# Editing a nanobody against a Pseudomonas ferredoxin

The surface covered by this nanobody was one side of a helix in a Pseudomonas ferredoxin, the loop following it, and a spot nearer the N-terminus. All the structures were computed, and each edit's effect came from comparing modelled interfaces, so nothing here was measured.

Target sequence: MTATTPKRRRGRVAEDEIQSKPEWSQIPEHTRHVMLCTGPRCVQRGALPLWKVLRRELLVANRIETTDGVLLTRSHCQFPCNLGPVLTVYPDRCWYRVANAEDAQRLVREHLIEGQPVPDLLLNGQVS

Starting nanobody: QVQLVESGGALVQPGGSLRLSCAASGFPFSDYVTRWYRQAPGKEREWVAGMASDGSTISYEDSVKGRFTISRDDARNTVYLQMNSLKPEDTAVYYCNVYIDRDYWGQGTQVTVSS

Predicted complex (target, then binder):
Amino acid sequence: MTATTPKRRRGRVAEDEIQSKPEWSQIPEHTRHVMLCTGPRCVQRGALPLWKVLRRELLVANRIETTDGVLLTRSHCQFPCNLGPVLTVYPDRCWYRVANAEDAQRLVREHLIEGQPVPDLLLNGQVS
Amino acid sequence: QVQLVESGGALVQPGGSLRLSCAASGFPFSDYVTRWYRQAPGKEREWVAGMASDGSTISYEDSVKGRFTISRDDARNTVYLQMNSLKPEDTAVYYCNVYIDRDYWGQGTQVTVSS
Repeated sequence: MTATTPKRRRGRVAEDEIQSKPEWSQIPEHTRHVMLCTGPRCVQRGALPLWKVLRRELLVANRIETTDGVLLTRSHCQFPCNLGPVLTVYPDRCWYRVANAEDAQRLVREHLIEGQPVPDLLLNGQVS
Repeated sequence: QVQLVESGGALVQPGGSLRLSCAASGFPFSDYVTRWYRQAPGKEREWVAGMASDGSTISYEDSVKGRFTISRDDARNTVYLQMNSLKPEDTAVYYCNVYIDRDYWGQGTQVTVSS
């Protein structure tokens, strides 16, 4: 038998083994929390490239983690998965289908910068 | 090691022009959004302009729109800020920025607009 280290079981590790940075102890500034689903079904519908587009557009306009800007996070399933890729905006309580880069760019420009929801991308009212 | 080095700051008269440069190294420059910020004495650093890595999206702070132009040269790993119709309120230290896993800053270059 080779002298191998046993695989660690699931569970906690020692705190000093966990990477930390001071900024990870703070909730970043934002007016809106935007959550893009990167769960399996949204990824199958192309969500991963959309994350890069959203982040890029927000960085260009200085809206990542700023007072009048956006906390942008990835989430697992938020429903409705069959109508994905799904993106939600809070506190506005908007569910969007973001199908491509153009939709992502419109969402950033119209809603996240200019404050006007994008009605033709809204899922609210289609699934209730 | 990420490095950003600004240059081109000078003393100019109101109405004048300057071109700032930011030489970048230590990261794949062509993959990242680049931004310009400025900080006037006694004030917080403020955003001035931003540019997507492929040049497709550009944004400006309202007070510089139509006067300032951001551009980039990927072959030289350099981002520029062309500043026209300069005003005394443009006086500041100008900083180049890139966000990778956090914000990275250059040392800044001083622009002074005074008669």

Numbering runs sequentially along each chain, without an antibody scheme. At the start, binder Val33 in CDR1 lay against target Arg56, Leu59 and Val60, while binder Arg35 hydrogen-bonded to the Leu59 backbone. CDR2 ran along the helix from target Arg56 to Ala61, and framework residues Tyr37 and Trp47 met target Asn62. From CDR3, Tyr99 touched target Leu59 and Asp101 formed a salt bridge with target Lys21.

Each round was built on the current lead, meaning the best design so far, and compared with it. All edits were to the binder.

## CDR2 and the face of the helix

Round 1 combined p.Gly50Asp, p.Asp54Tyr and p.Tyr99Asn, and the variant was predicted to bind far more weakly. The model could not place it with confidence. In the current lead, Gly50 had grazed target Val60, Asp54 had paired with target Arg56, and Tyr99 had rested on target Leu59. A new charge beside a hydrophobic residue, a broken salt bridge and a missing aromatic ring were all plausible costs, but they could not be separated.

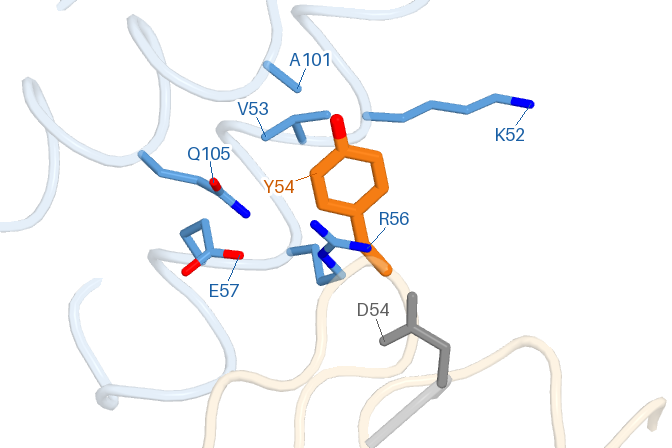
The p.Asp54Tyr edit, laid onto the earlier design's pose near target Lys52, Arg56 and Glu57, with the old side chain gray, the new one orange and target residues blue. Throughout, dashed lines are the polar contacts of just the one model drawn; a bond that most other predictions lack is treated as absent in the text.

In round 2, p.Ala52Gly left predicted affinity essentially unchanged. The alanine methyl had sat against target Arg56, whereas glycine only brushed target Val60. That small contact seemed dispensable, and the starting design remained the current lead.

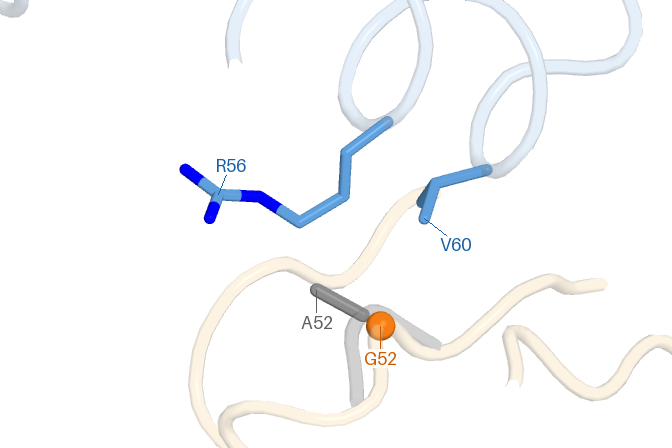
The p.Ala52Gly edit beside target Arg56 and Val60.

Round 3 tried p.Thr57Gly, which gave a large predicted loss. Binder Thr57 had hydrogen-bonded to target Glu57 and nestled against both that residue and Val60, and the variant had no reliable pose. Glycine offers no side chain and loosens the backbone, so lost contact and added flexibility may both have mattered.

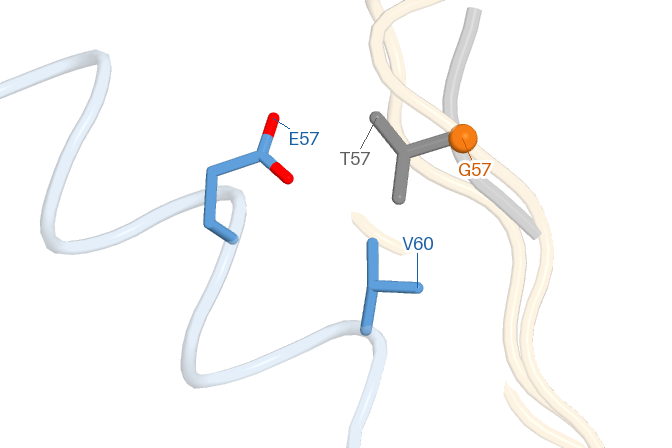
The p.Thr57Gly edit laid onto the earlier design's pose, with target Glu57 and Val60.

With p.Thr57Asn in round 4, predicted affinity was lower. Asparagine kept the hydrogen bond to target Glu57 and the contact with Val60, but no longer packed against Glu57. Elsewhere, binder Arg35 lost its bond to the target Leu59 backbone. A hydrogen bond at this position was evidently not enough, and threonine's compact, branched shape may have helped seat the binder.

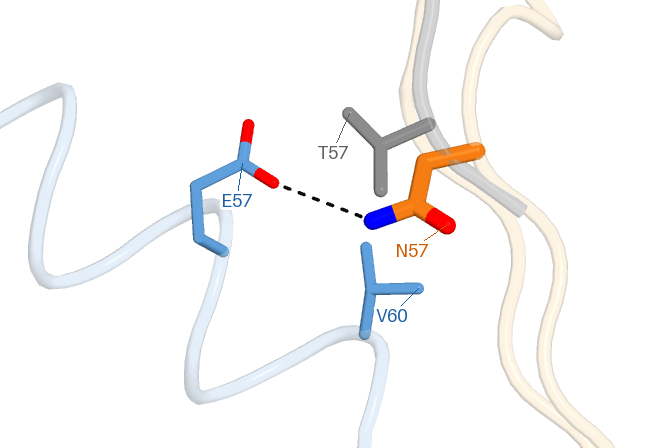
The p.Thr57Asn edit next to target Glu57 and Val60.

Round 5 made p.Ile58Met, producing a much poorer predicted binder. Ile58 had only skimmed target Val60, yet the methionine variant could not be docked convincingly. So faint a contact did not explain the result.

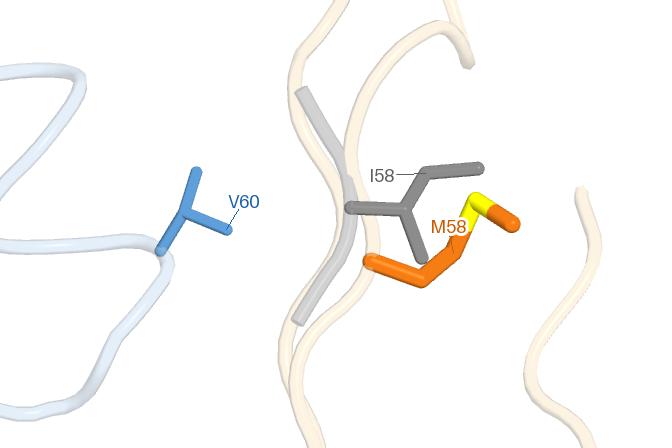
The p.Ile58Met edit and target Val60.

Round 6 brought together p.Val33Pro, p.Gly50Pro and p.Thr57Val, a set expected to reduce affinity sharply. No dependable pose emerged. All three original residues had been within reach of target Val60, with Val33 also covering Arg56 and Leu59. Proline restricts the backbone and lacks an amide hydrogen, so it may have distorted the binder's strands, while valine removed the Thr57 hydroxyl. No single edit could be blamed.

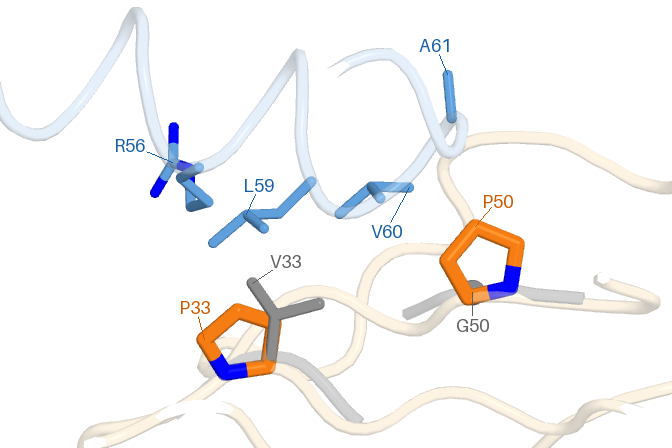
The p.Val33Pro and p.Gly50Pro edits laid onto the earlier design's pose, facing target Arg56, Leu59, Val60 and Ala61.

For round 7 the edit was p.Ile58Ala, and predicted affinity was far lower. As with methionine, a residue that had hardly met target Val60 gave way to a complex with no trustworthy arrangement. Since a flexible replacement and a small one fared alike, I would infer that isoleucine supported the strand carrying binder Thr57 and Ser59.

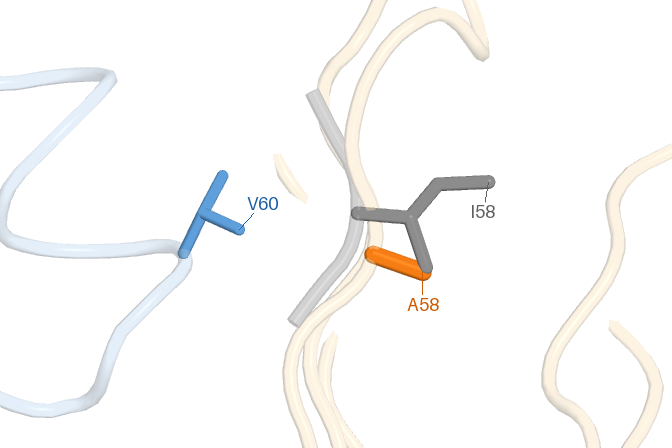
The p.Ile58Ala edit and target Val60.

## CDR1 and CDR2 around target Arg56 and Leu59

Round 8 introduced p.Arg35Glu, and the nanobody was predicted to bind more weakly. Arginine had lain against target Leu59 and donated a hydrogen bond to its backbone, which a charged glutamate cannot do. The binder adopted a different pose, with Glu35 touching target Leu48 and forming a salt bridge with target Arg74. That new pairing apparently did not make up for leaving the original arrangement.

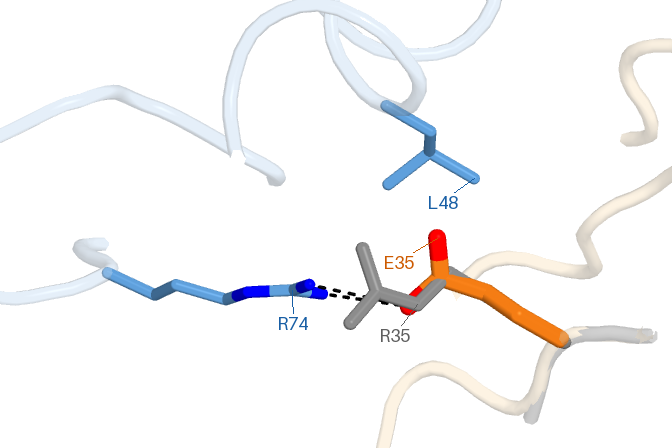
The p.Arg35Glu edit with target Leu48 and Arg74, the old binder laid onto the new pose.

Round 9 combined p.Thr34Tyr, p.Ala52Gly and p.Ser53Asp, yielding a better predicted binder that became the current lead. Ser53 had made no steady contact, but Asp53 formed salt bridges with target Lys52 and Arg56, basic residues one helical turn apart. Gly52 sat only loosely against Arg56 and Val60, and position 34 had no lasting target contact before or after.

Around these edits, binder Trp47 gained a hydrogen bond to the target Val60 backbone, Tyr37 packed against target Asn62, and Asp54 against target Arg56. Binder Thr57 lost its bond to target Glu57, so that bond appeared not to be essential. The new aspartate was the most plausible source of the gain, especially as p.Ala52Gly alone had been neutral, but it was never isolated from the other edits.

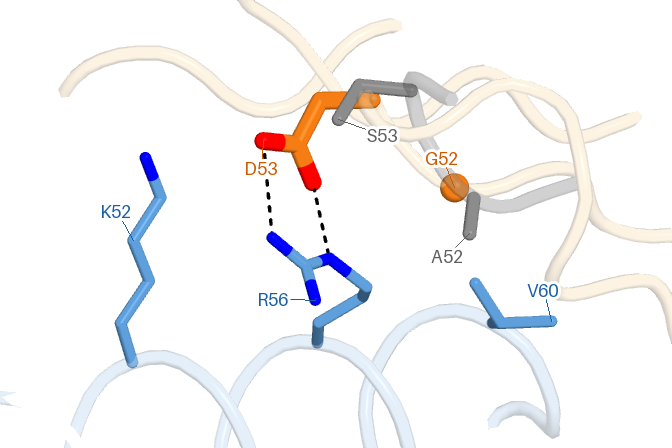
The p.Ala52Gly and p.Ser53Asp edits with target Lys52, Arg56 and Val60.

In round 10, p.Val33Ile, p.Asp53Ser and p.Thr57Ile together caused a large predicted loss. The model found no convincing placement. Returning to serine removed the charge that had engaged target Lys52 and Arg56. The isoleucines added bulk where Val33 had met target Leu59 and Val60, and where Thr57 had met Arg56 and Val60. The starting design had docked with Ser53, so the missing charge was probably not the whole story.

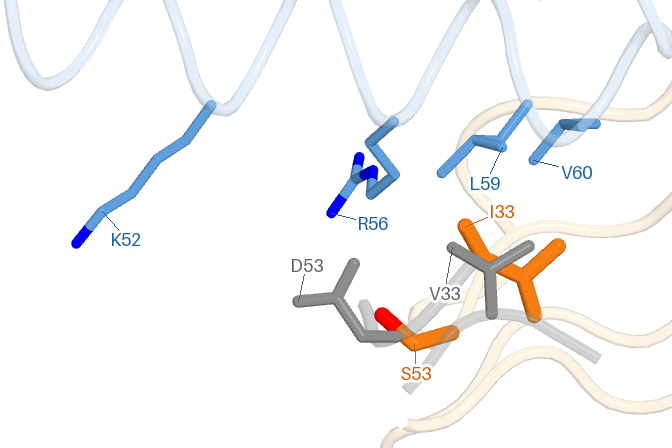
The p.Val33Ile and p.Asp53Ser edits with target Lys52, Arg56, Leu59 and Val60.

Round 11 applied p.Asp31Gly, p.Val33Ile and p.Thr57Ala, and the result was a poorer predicted binder. Position 31 had no steady target contact in either form. Ile33 kept target Leu59 and Val60 and also reached Arg56, but Ala57 only grazed the helix where threonine had packed. Binder Arg35 lost its packing against Leu59, Ser59 its packing against Val60, and Asp101 its salt bridge with target Lys21. The smaller residue at 57 was a reasonable suspect, given round 3, though the other edits may have contributed.

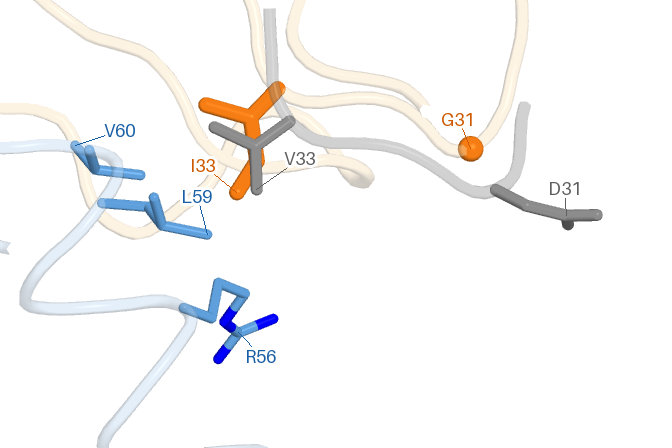
The p.Val33Ile and p.Asp31Gly edits with target Arg56, Leu59 and Val60.

## CDR3 at target Lys21, and CDR2 at the helix

Round 12 made p.Arg102Ile, which was expected to enhance affinity and was carried forward. Arginine had scarcely reached target Glu23, whereas isoleucine settled against both Lys21 and Glu23. Binder Asp101 also gained a backbone hydrogen bond with target Trp24, and Tyr104 a hydrogen bond to Lys21. Lysine and glutamate have nonpolar stems beneath their charged tips, which likely suited isoleucine. Removing a positive charge near Lys21 may also have helped.

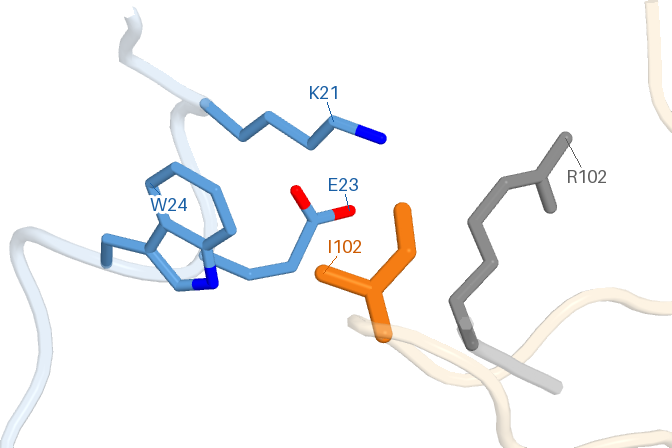
The p.Arg102Ile edit with target Lys21, Glu23 and Trp24.

After p.Met51Ile in round 13, the design was predicted to bind more tightly and took over as the current lead. Both residues made only glancing contact with target Val60, so the contacts offered no explanation. One possibility was that isoleucine, which favors strands, steadied the base of CDR2.

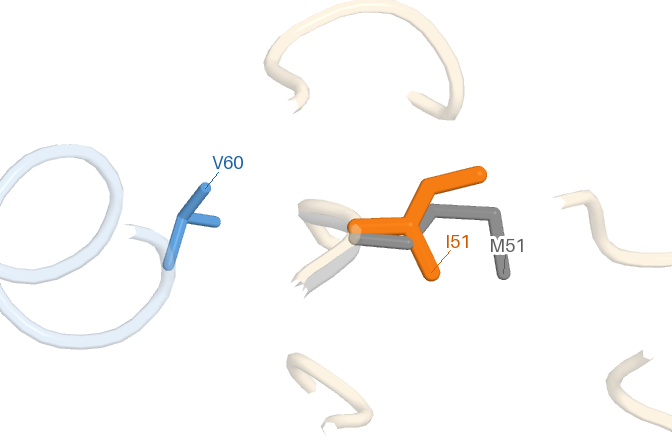
The p.Met51Ile edit and target Val60.

Round 14 tested p.Asp101Lys, and predicted affinity was lower. Aspartate had paired with target Lys21, packed against Trp24 and made a backbone hydrogen bond there. Lysine retained just a light touch on Trp24. Binder Tyr104 also lost its bond to Lys21, and Tyr99 its packing against target Glu65. Placing like charges together probably eased CDR3 away from this patch.

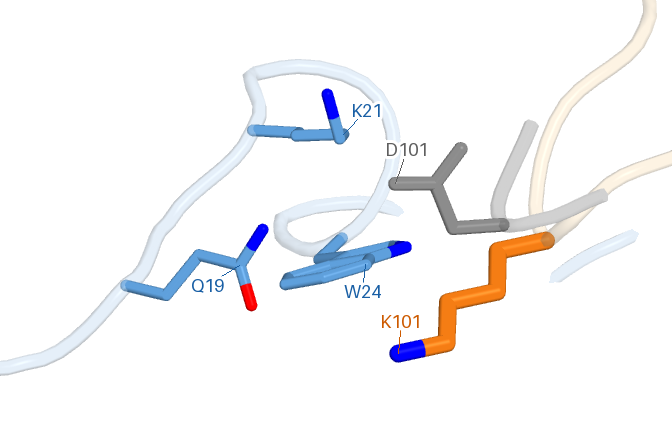
The p.Asp101Lys edit with target Gln19, Lys21 and Trp24.

Round 15 made p.Asp54Lys, and the variant was predicted to bind much more weakly. Aspartate had lain against target Arg56 in a salt bridge, while lysine made no steady contact. Binder Thr57 regained its bond to target Glu57, but Arg35 and Trp47 lost their hydrogen bonds to the target backbone, and Tyr37 its packing against Asn62. Losing the acidic partner for Arg56, perhaps with added repulsion, seemed to unsettle the wider interface.

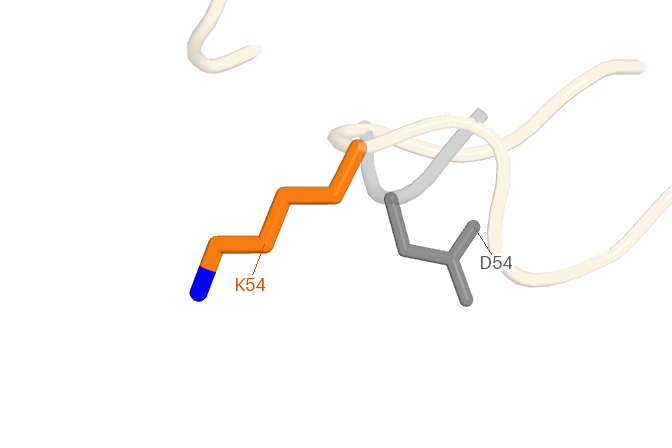
The p.Asp54Lys edit, with the old binder laid onto the new pose and no target residue near enough to be drawn.

## The whole interface

The best design came from round 13 and carried p.Thr34Tyr, p.Met51Ile, p.Ala52Gly, p.Ser53Asp and p.Arg102Ile. It was a far better predicted binder than the starting nanobody, with a confidently modelled interface.

Final nanobody: QVQLVESGGALVQPGGSLRLSCAASGFPFSDYVYRWYRQAPGKEREWVAGIGDDGSTISYEDSVKGRFTISRDDARNTVYLQMNSLKPEDTAVYYCNVYIDIDYWGQGTQVTVSS

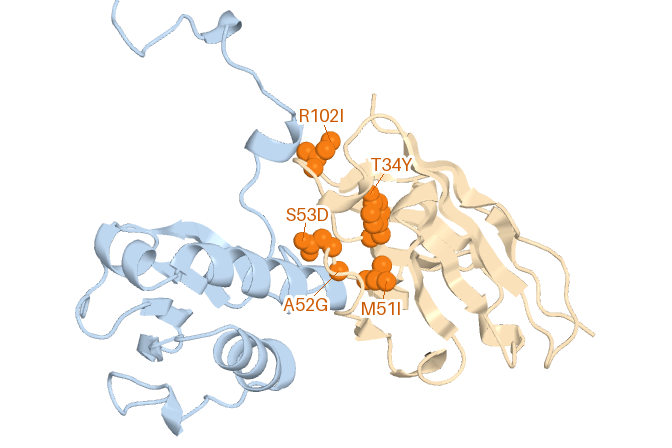
The whole final complex, with the target pale blue, the binder pale orange and side chains that differ from the start as orange spheres.

The predictions favored acidic residues facing the target's basic ones: binder Asp54 at Arg56, Asp101 at Lys21 and, less certainly, Asp53 between Lys52 and Arg56. They also favored compact side chains, binder Val33 and Thr57, over the hydrophobic patch of target Leu59 and Val60, with Arg35 hydrogen-bonding to the helix backbone. Binder Tyr37, Trp47, Ser59 and Tyr99 covered the helix end and following loop, though none was tested alone.

Isoleucine was preferred at binder position 102, against target Lys21 and Glu23, and at 51 and 58, where its role was probably structural. The predictions argued against lysine at 54 or 101, glutamate at 35, replacing Thr57 or Ile58 and, more tentatively, proline at 33 or 50.